# Tuning a minibinder against ribosomal RNA large subunit methyltransferase E

A phenylalanine sits between an arginine and a lysine on an exposed strand of bacterial ribosomal RNA large subunit methyltransferase E. This aromatic ring, in largely basic surroundings, marked the site for a 79-residue minibinder. The structures and binding effects described here may be plausible, but all were computed rather than measured.

Target sequence: MPKPFQIHDPYFIKAKKMGYRARSAFKLLELQERYNLIKPNMNVLDVGAAPGSFLQVIAKIVGQKGKVVGIDIQKIDPNFGYPNIFLLQESIFEYEKICDFLENIGISNKSPDENPEFDLITSDIAPATTGMTGVDQYKSVELNLAILEVAKAFLKKDATLVLKVFVGEDVNDLIVPIKQHFKKLSRFKPKACRDRSFEEYFICQGKK

Starting design: MAEELNLSDAQLEAILAEARQRGAENGLEDITITITPEPDSDPDGPTYYVKVEAPNDEDDFEDSYSFAVKPPSDDDDDQ

Predicted complex (target, then binder):
């Protein structure tokens, strides 16, 4: 007989009370306080956006002039109350479909010498949890490498990429290409993360 | 130093020990540790942000690890 989980997670209760779709909103709010990631009028891509808690935080700060894009394999309830949120239900691995969608909303994909359109890319993406730690950690690296390919094409020079990472033995397969494309890596474990998770956030600053 | 952060010596050493352990787990060596109090107090007591950073390498790549901590209870020195 499995033990029941404790349902009284204070961040889960607080999220519902404050109108956030998930507790992960508080992870982004903590990152925002520490790193000042989100500013008015930014164009922001959020990967792994379902159910939309990061999008809620981002849209409130960027205001109506920025474009806020959410990508997830799961459908996201579009009722945010902001006209500048654009949603794509698609896998991050479907690079050409992502490029086509972004072009249709006025975000151009150009060669590396062109001017990319995003001021910030965030990701709260996680693999479907298998319970096998090494498998989930490896899948996290694969997902984040796909996001890095999107960042190489669409993230402005000097801009920031934020990744959720399940840290394990394979993490250097992600850190090495991060070092090649960014000037700075700050790894952060938010208070809202469960203490025993391998979850960290990589704040990759100074896109080369 | 501990007095400036409103920490006992035992609390400071516990935070530093955790910072060194987490730095090592993240492959950071020859580290600098920075402790910053959180400006808004939590009802459960103060929170501190701890940054562990390695020296810049020959490519000027900056690498750090940061986390939040509440100091351990200090029944002996919290007077």
């Amino acid at each position: 007989m499995p033990k029941p989980f404790q349902i009284h997670d204070p961040y889960f209760i607080k999220a519902k009370k404050m109108g956030y779709r998930a507790r992960s909103a508080f992870k982004l709010l903590e990152l925002q306080e520490r790193y000042n990631l989100i500013k008015p009028n930014m164009n922001v891509l959020d990967v792994g956006a379902a159910p939309g808690s990061f999008l809620q935080v981002i849209a409130k700060i960027v205001g109506q002039k920025g474009k806020v894009v959410g990508i997830d394999i799961q459908k996201i309830d579009p009722n945010f109350g902001y006209p500048n949120i654009f949603l794509l239900q698609e896998s991050i691995f479907e690079y050409e479909k992502i490029c086509d969608f972004l072009e249709n909303i006025g975000i151009s994909n150009k060669s590396p010498d062109e001017n990319p359109e995003f001021d910030l890319i965030t990701s709260d993406i996680a693999p479907a949890t298998t319970g096998m730690t090494g498998v989930d950690q490896y899948k996290s690296v694969e997902l984040n490498l796909a996001i890095l390919e999107v960042a190489k094409a669409f993230l402005k020079k000097d801009a920031t990429l934020v990744l959720k990472v399940f840290v394990g033995e394979d993490v250097n397969d992600l850190i090495v290409p991060i070092k090649q494309h960014f000037k700075k890596l700050s790894r952060f474990k938010p208070k809202a993360c469960r203490d025993r998770s391998f979850e960290e956030y990589f704040i990759c600053q100074g896109k080369k | 130093m501990a007095e400036e952060l409103n920490l006992s010596d035992a609390q400071l050493e516990a935070i530093l020990a955790e910072a060194r352990q987490r730095g090592a787990e993240n492959g950071l060596e020859d580290i600098t540790i920075t402790i910053t109090p959180e400006p808004d107090s939590d009802p459960d007591g103060p929170t501190y942000y701890v940054k562990v950073e390695a020296p810049n390498d020959e490519d000027d790549f900056e690498d750090s690890y940061s986390f939040a901590v509440k100091p351990p209870s200090d029944d002996d020195d919290d007077q």

In the starting model, the binder's third strand paired with the target strand, with backbone hydrogen bonds joining binder E62, S64 and S66 to target K183, L185, R187 and K189. All mutations below were made in the binder.

## Trial 1: Y49F

Y49F, in the second strand, scored about level with the starting design and was not kept. Phenylalanine still rested against target R34 and F188, but lacked the hydroxyl that had hydrogen-bonded to E30. That bond apparently contributed little.

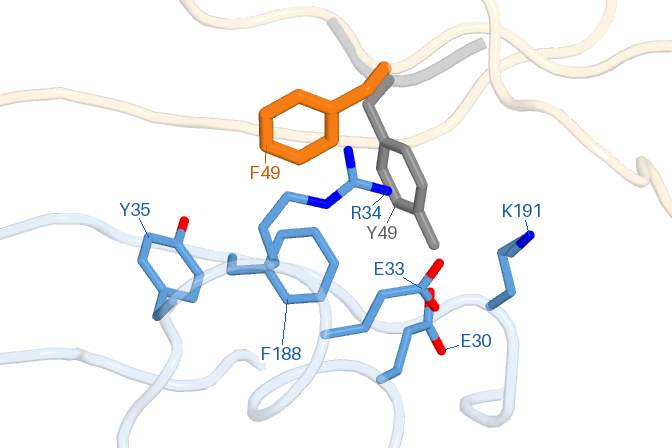
Y49F near target E30, R34 and F188, with the old side chain gray, the new one orange and target residues blue. The close-ups each come from a single predicted structure, whose polar contacts are dashed; the discussion ignores those that don't recur across predictions.

## Trial 2: D63A and S64L

With D63A and S64L in the third strand, the design scored far below the start. Binder D63 had formed a salt bridge with target R187, and S64 had paired with L185 and R187; the variant could not be placed reliably. Leucine may have crowded the paired strands, although the two effects were not separated.

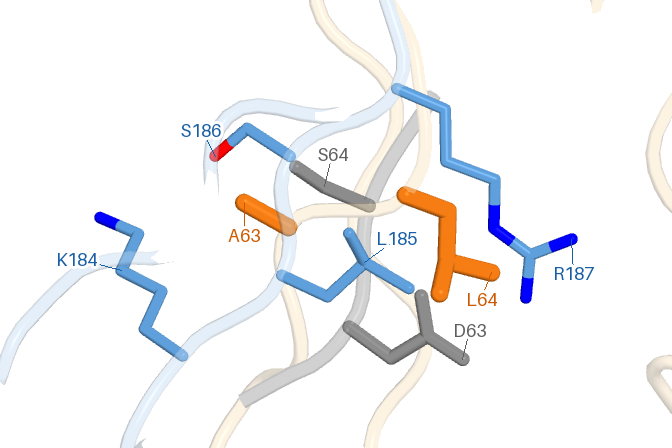
D63A and S64L laid onto the earlier pose, beside target K184, L185, S186 and R187.

## Trial 3: N26L

N26L, in the first helix, was predicted to bind more weakly than the start. Asparagine had hydrogen-bonded to target R187, whereas the leucine variant found no dependable binding position. A bulky, branched hydrocarbon may have fitted poorly beside that charged side chain.

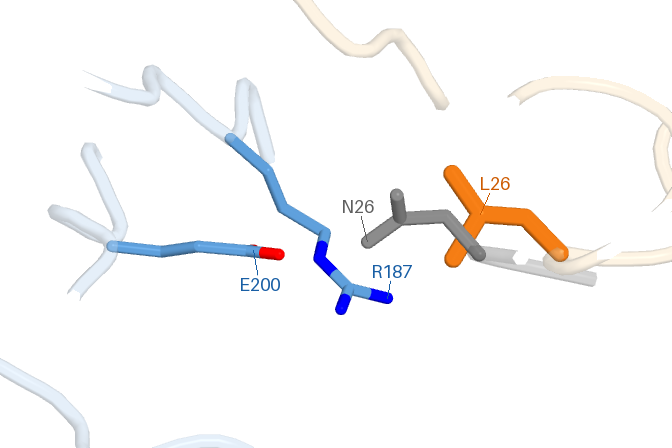
N26L beside target R187 and E200.

## Trial 4: N56E

The loop mutation N56E scored above the start and gave the best design so far. Neither residue touched the target consistently, so contacts did not explain the gain. Extra negative charge may have suited the basic site from a distance.

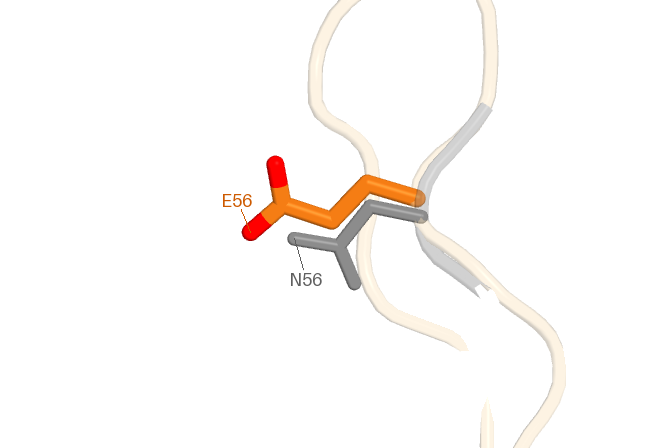
N56E, with no target residue close enough to draw.

## Trial 5: L28K and F61L

Two loop mutations, L28K and F61L, made predicted binding much weaker. Binder L28 had only grazed target R187, but F61 had nestled against K179 and the stretch from F182 to L185. No convincing complex emerged. Losing the broad aromatic ring was a plausible cause, as was placing a lysine near an arginine.

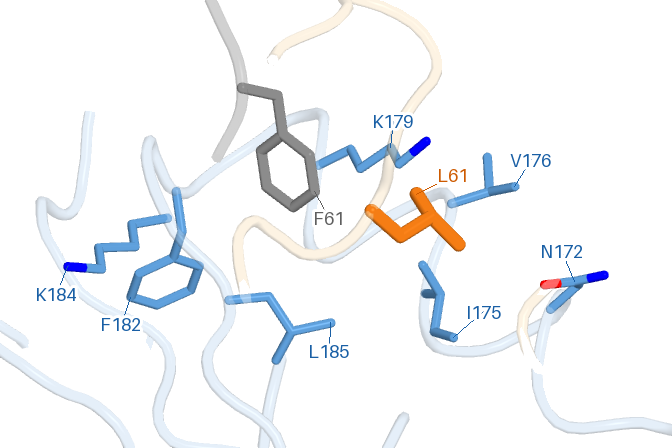
F61L laid onto the earlier pose, among target K179, F182, K184 and L185.

## Trial 6: T47Y and Y65R

T47Y with Y65R scored far below the best design so far. Binder T47, in a loop, had brushed target K191, while Y65, in the third strand, had lain against R187 and E200. The variant's placement was uncertain. The new arginine might have repelled target R187, though the larger residue at position 47 could also have interfered.

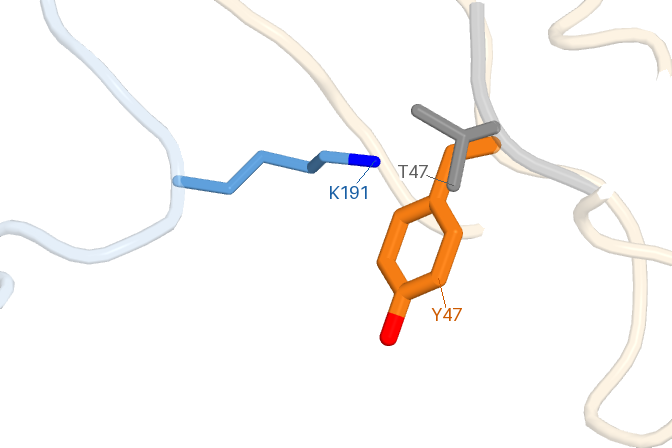
T47Y laid onto the earlier pose, next to target K191.

## Trial 7: I31V and S64F

The variant carrying I31V and S64F was predicted to bind far more weakly. Binder I31, in a loop, had made no lasting target contact, whereas S64 sat in the middle of the strand pairing. The model no longer settled on a binding mode, suggesting too little room for a ring there, although I31V could have disturbed the binder's fold.

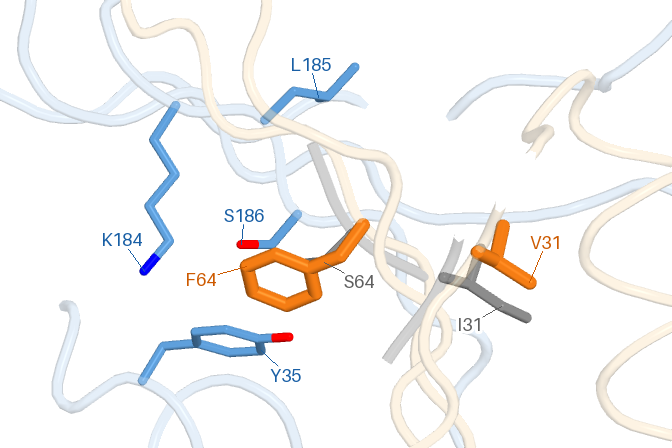
S64F and I31V with target Y35, K184, L185 and S186.

## Trial 8: F61L and A68P

Combining F61L with A68P put the design far below the best so far. Binder F61 had covered the target patch around K179 and L185, and A68, in the third strand, had touched K191. Neither replacement could be located with confidence. A second large loss involving F61L cast suspicion on it, without isolating it.

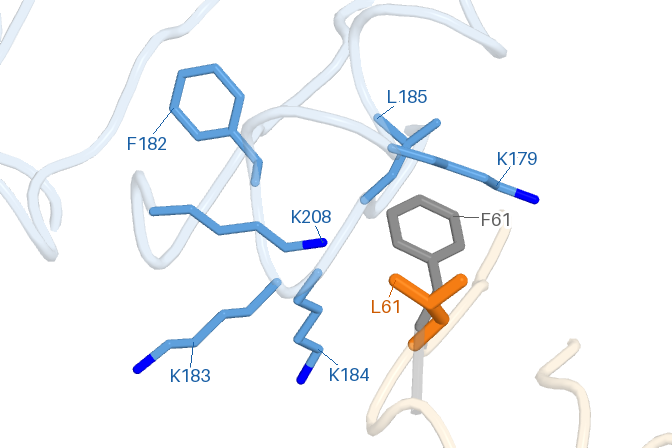
F61L near target K179, F182, K183, K184 and L185.

## Trial 9: D57Q and S64I

Much weaker binding was predicted for D57Q with S64I. Glutamine removed the charge behind a salt bridge from the binder's loop to target K179, and isoleucine added a branched side chain where serine had paired with L185 and R187. Either could explain why no reliable complex formed, but every larger residue tried at position 64 had accompanied a large loss.

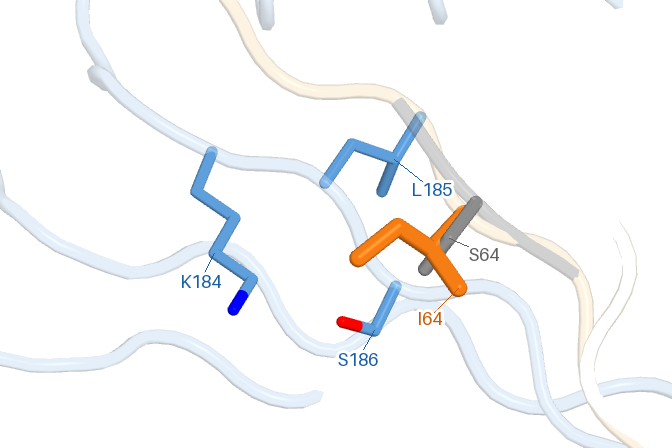
S64I beside target K184, L185 and S186.

## Trial 10: D63A and A68F

The design with D63A and A68F was predicted to bind more tightly, and both mutations joined N56E in the best design so far. Where binder A68 had reached only target K191, phenylalanine also met R34, F188 and P190. Binder A63 gave up the salt bridge to target R187 and just skimmed L185.

Elsewhere, binder N26 settled against target R187, and S64 gained a hydrogen bond to target S186. Binder Y49 lost its bond to target E30, and S66 its packing against target F188. The ring's wider coverage plausibly helped, but the gain belonged to the pair.

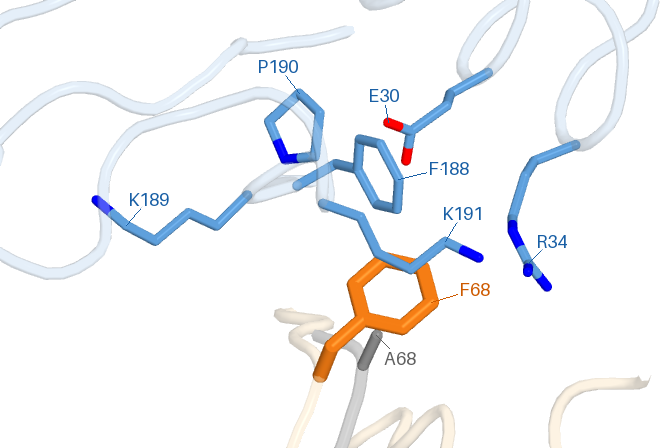
A68F among target R34, F188, P190 and K191.

## Trial 11: E29T and A63D

E29T together with the reversion A63D scored below the best design so far. Binder loop position 29 had no regular target contact before or after. Aspartate restored the salt bridge to target R187, while binder N26 stopped packing against that arginine. The bridge therefore seemed to offer little net benefit, unless a cost from E29T masked it.

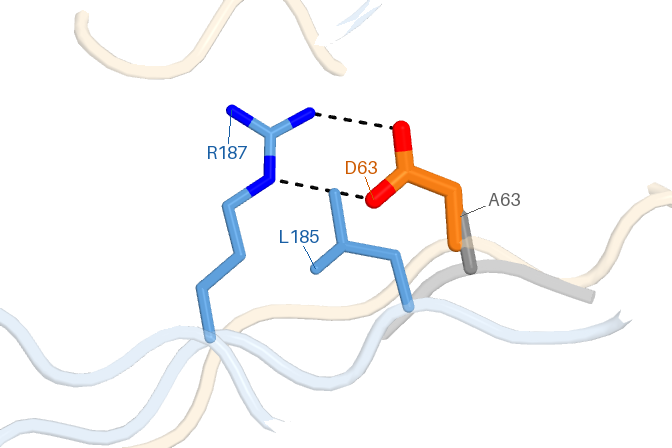
A63D beside target L185 and R187.

## Trial 12: F61G and S66P

Predicted binding weakened sharply with F61G and S66P, and no trustworthy arrangement remained. Glycine removed the ring that had covered target K179 and F182 through L185. Proline, which lacks a backbone amide hydrogen, replaced a serine paired with target R187 and K189. Both ends of the interface may have suffered.

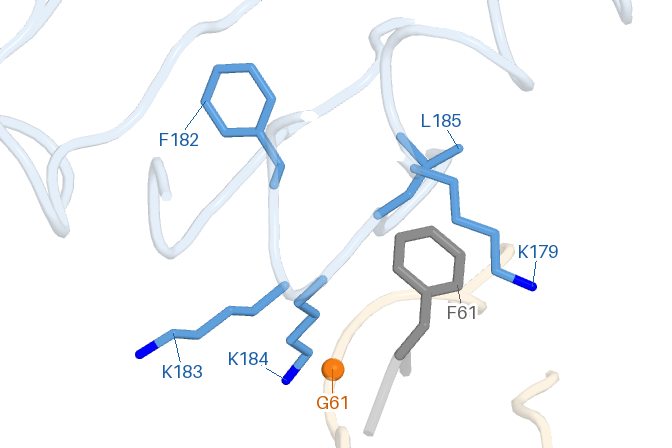
F61G laid onto the earlier pose, with target K179 and F182 through L185.

## Trial 13: F68P and S73E

F68P with S73E left predicted binding essentially unchanged, so neither was carried forward. Proline touched target K189 and K191 but lost the ring's contacts with R34, F188 and P190. Binder Y49 may have compensated, gaining hydrogen bonds to the backbone of target K189 and K191 and leaning against K191. Binder loop position 73 made no persistent contact in either form.

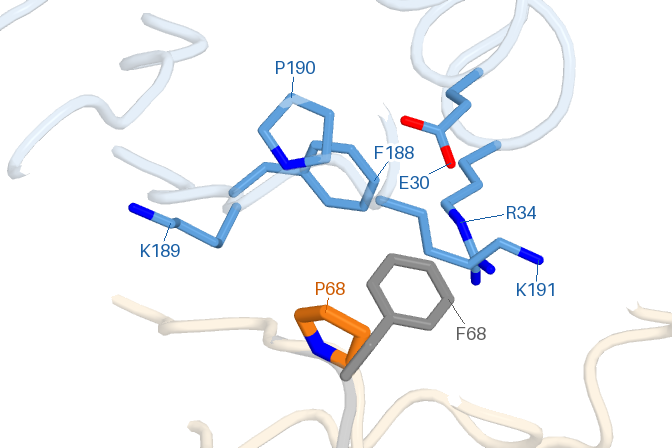
F68P near target R34, F188, K189, P190 and K191.

## Trial 14: N26A and D60G

N26A and D60G lifted the design above the best so far, and both were kept. Alanine gave up asparagine's hydrogen bond and packing with target R187, retaining only a light touch. Binder loop position 60 grazed target K183 before and after. These contacts did not explain the gain; alanine may have favored the helix, or glycine may have eased the loop.

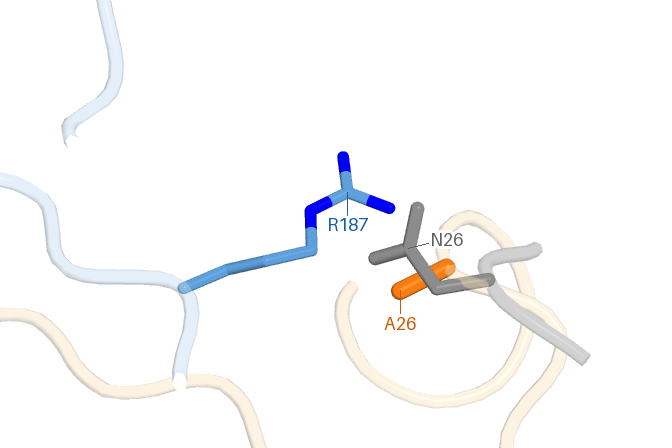
N26A next to target R187.

## Trial 15: E62P and F68A

With E62P and F68A, the binder was expected to bind far more weakly. Binder E62 had made backbone hydrogen bonds to target K183 and L185, plus packing and a salt bridge with K184; proline scarcely reached those residues. Binder A68 retained only target K191, although S66 again lay against target F188. Since the ring had been replaceable in trial 13, disrupted strand pairing was the likelier cause.

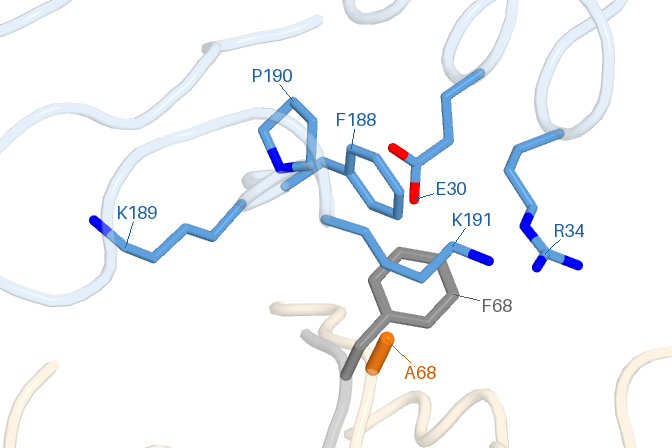
F68A among target R34, F188, P190 and K191.

## The resulting design

The best design overall came from trial 14. It carried N26A, N56E, D60G, D63A and A68F, scored far above the start and had a confidently modelled interface.

Final sequence: MAEELNLSDAQLEAILAEARQRGAEAGLEDITITITPEPDSDPDGPTYYVKVEAPEDEDGFEASYSFFVKPPSDDDDDQ

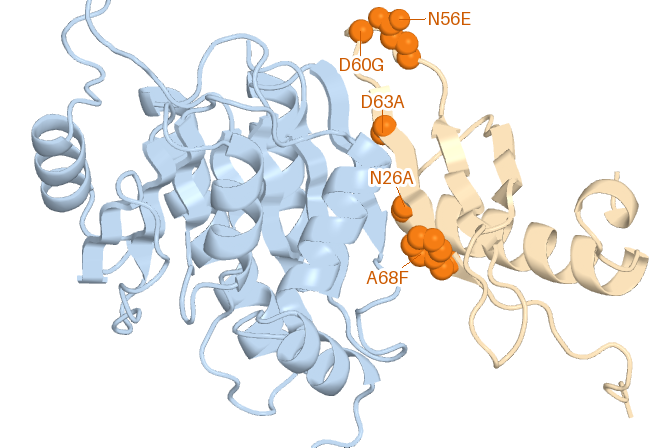
The whole final complex, with the target pale blue, the binder pale orange and side chains that differ from the start as orange spheres.

## What this target wants from a binder

The predictions favored an intact paired strand through binder E62, S64 and S66, with a small side chain at position 64. Aromatic residues covered the surrounding surface: binder F61 by target K179 and L185, Y65 by target R187 and E200, and Y49 and F68 by target R34 and F188. Position 49 did not need its hydroxyl, and position 68 accepted proline in one setting.

The favored designs also met the target's positive charges with acids: binder D57 and D59 at target K179, E62 at target K184, and E38 at target R34 and K191. Near target R187, however, the best design had alanines at positions 26 and 63 in place of polar partners.

The predictions argued against leucine at position 26, bulk at 64, proline at 62 or 66, and loss of the rings at 61 or 65. Apart from the first, these cautions came from paired mutations and remained inferences.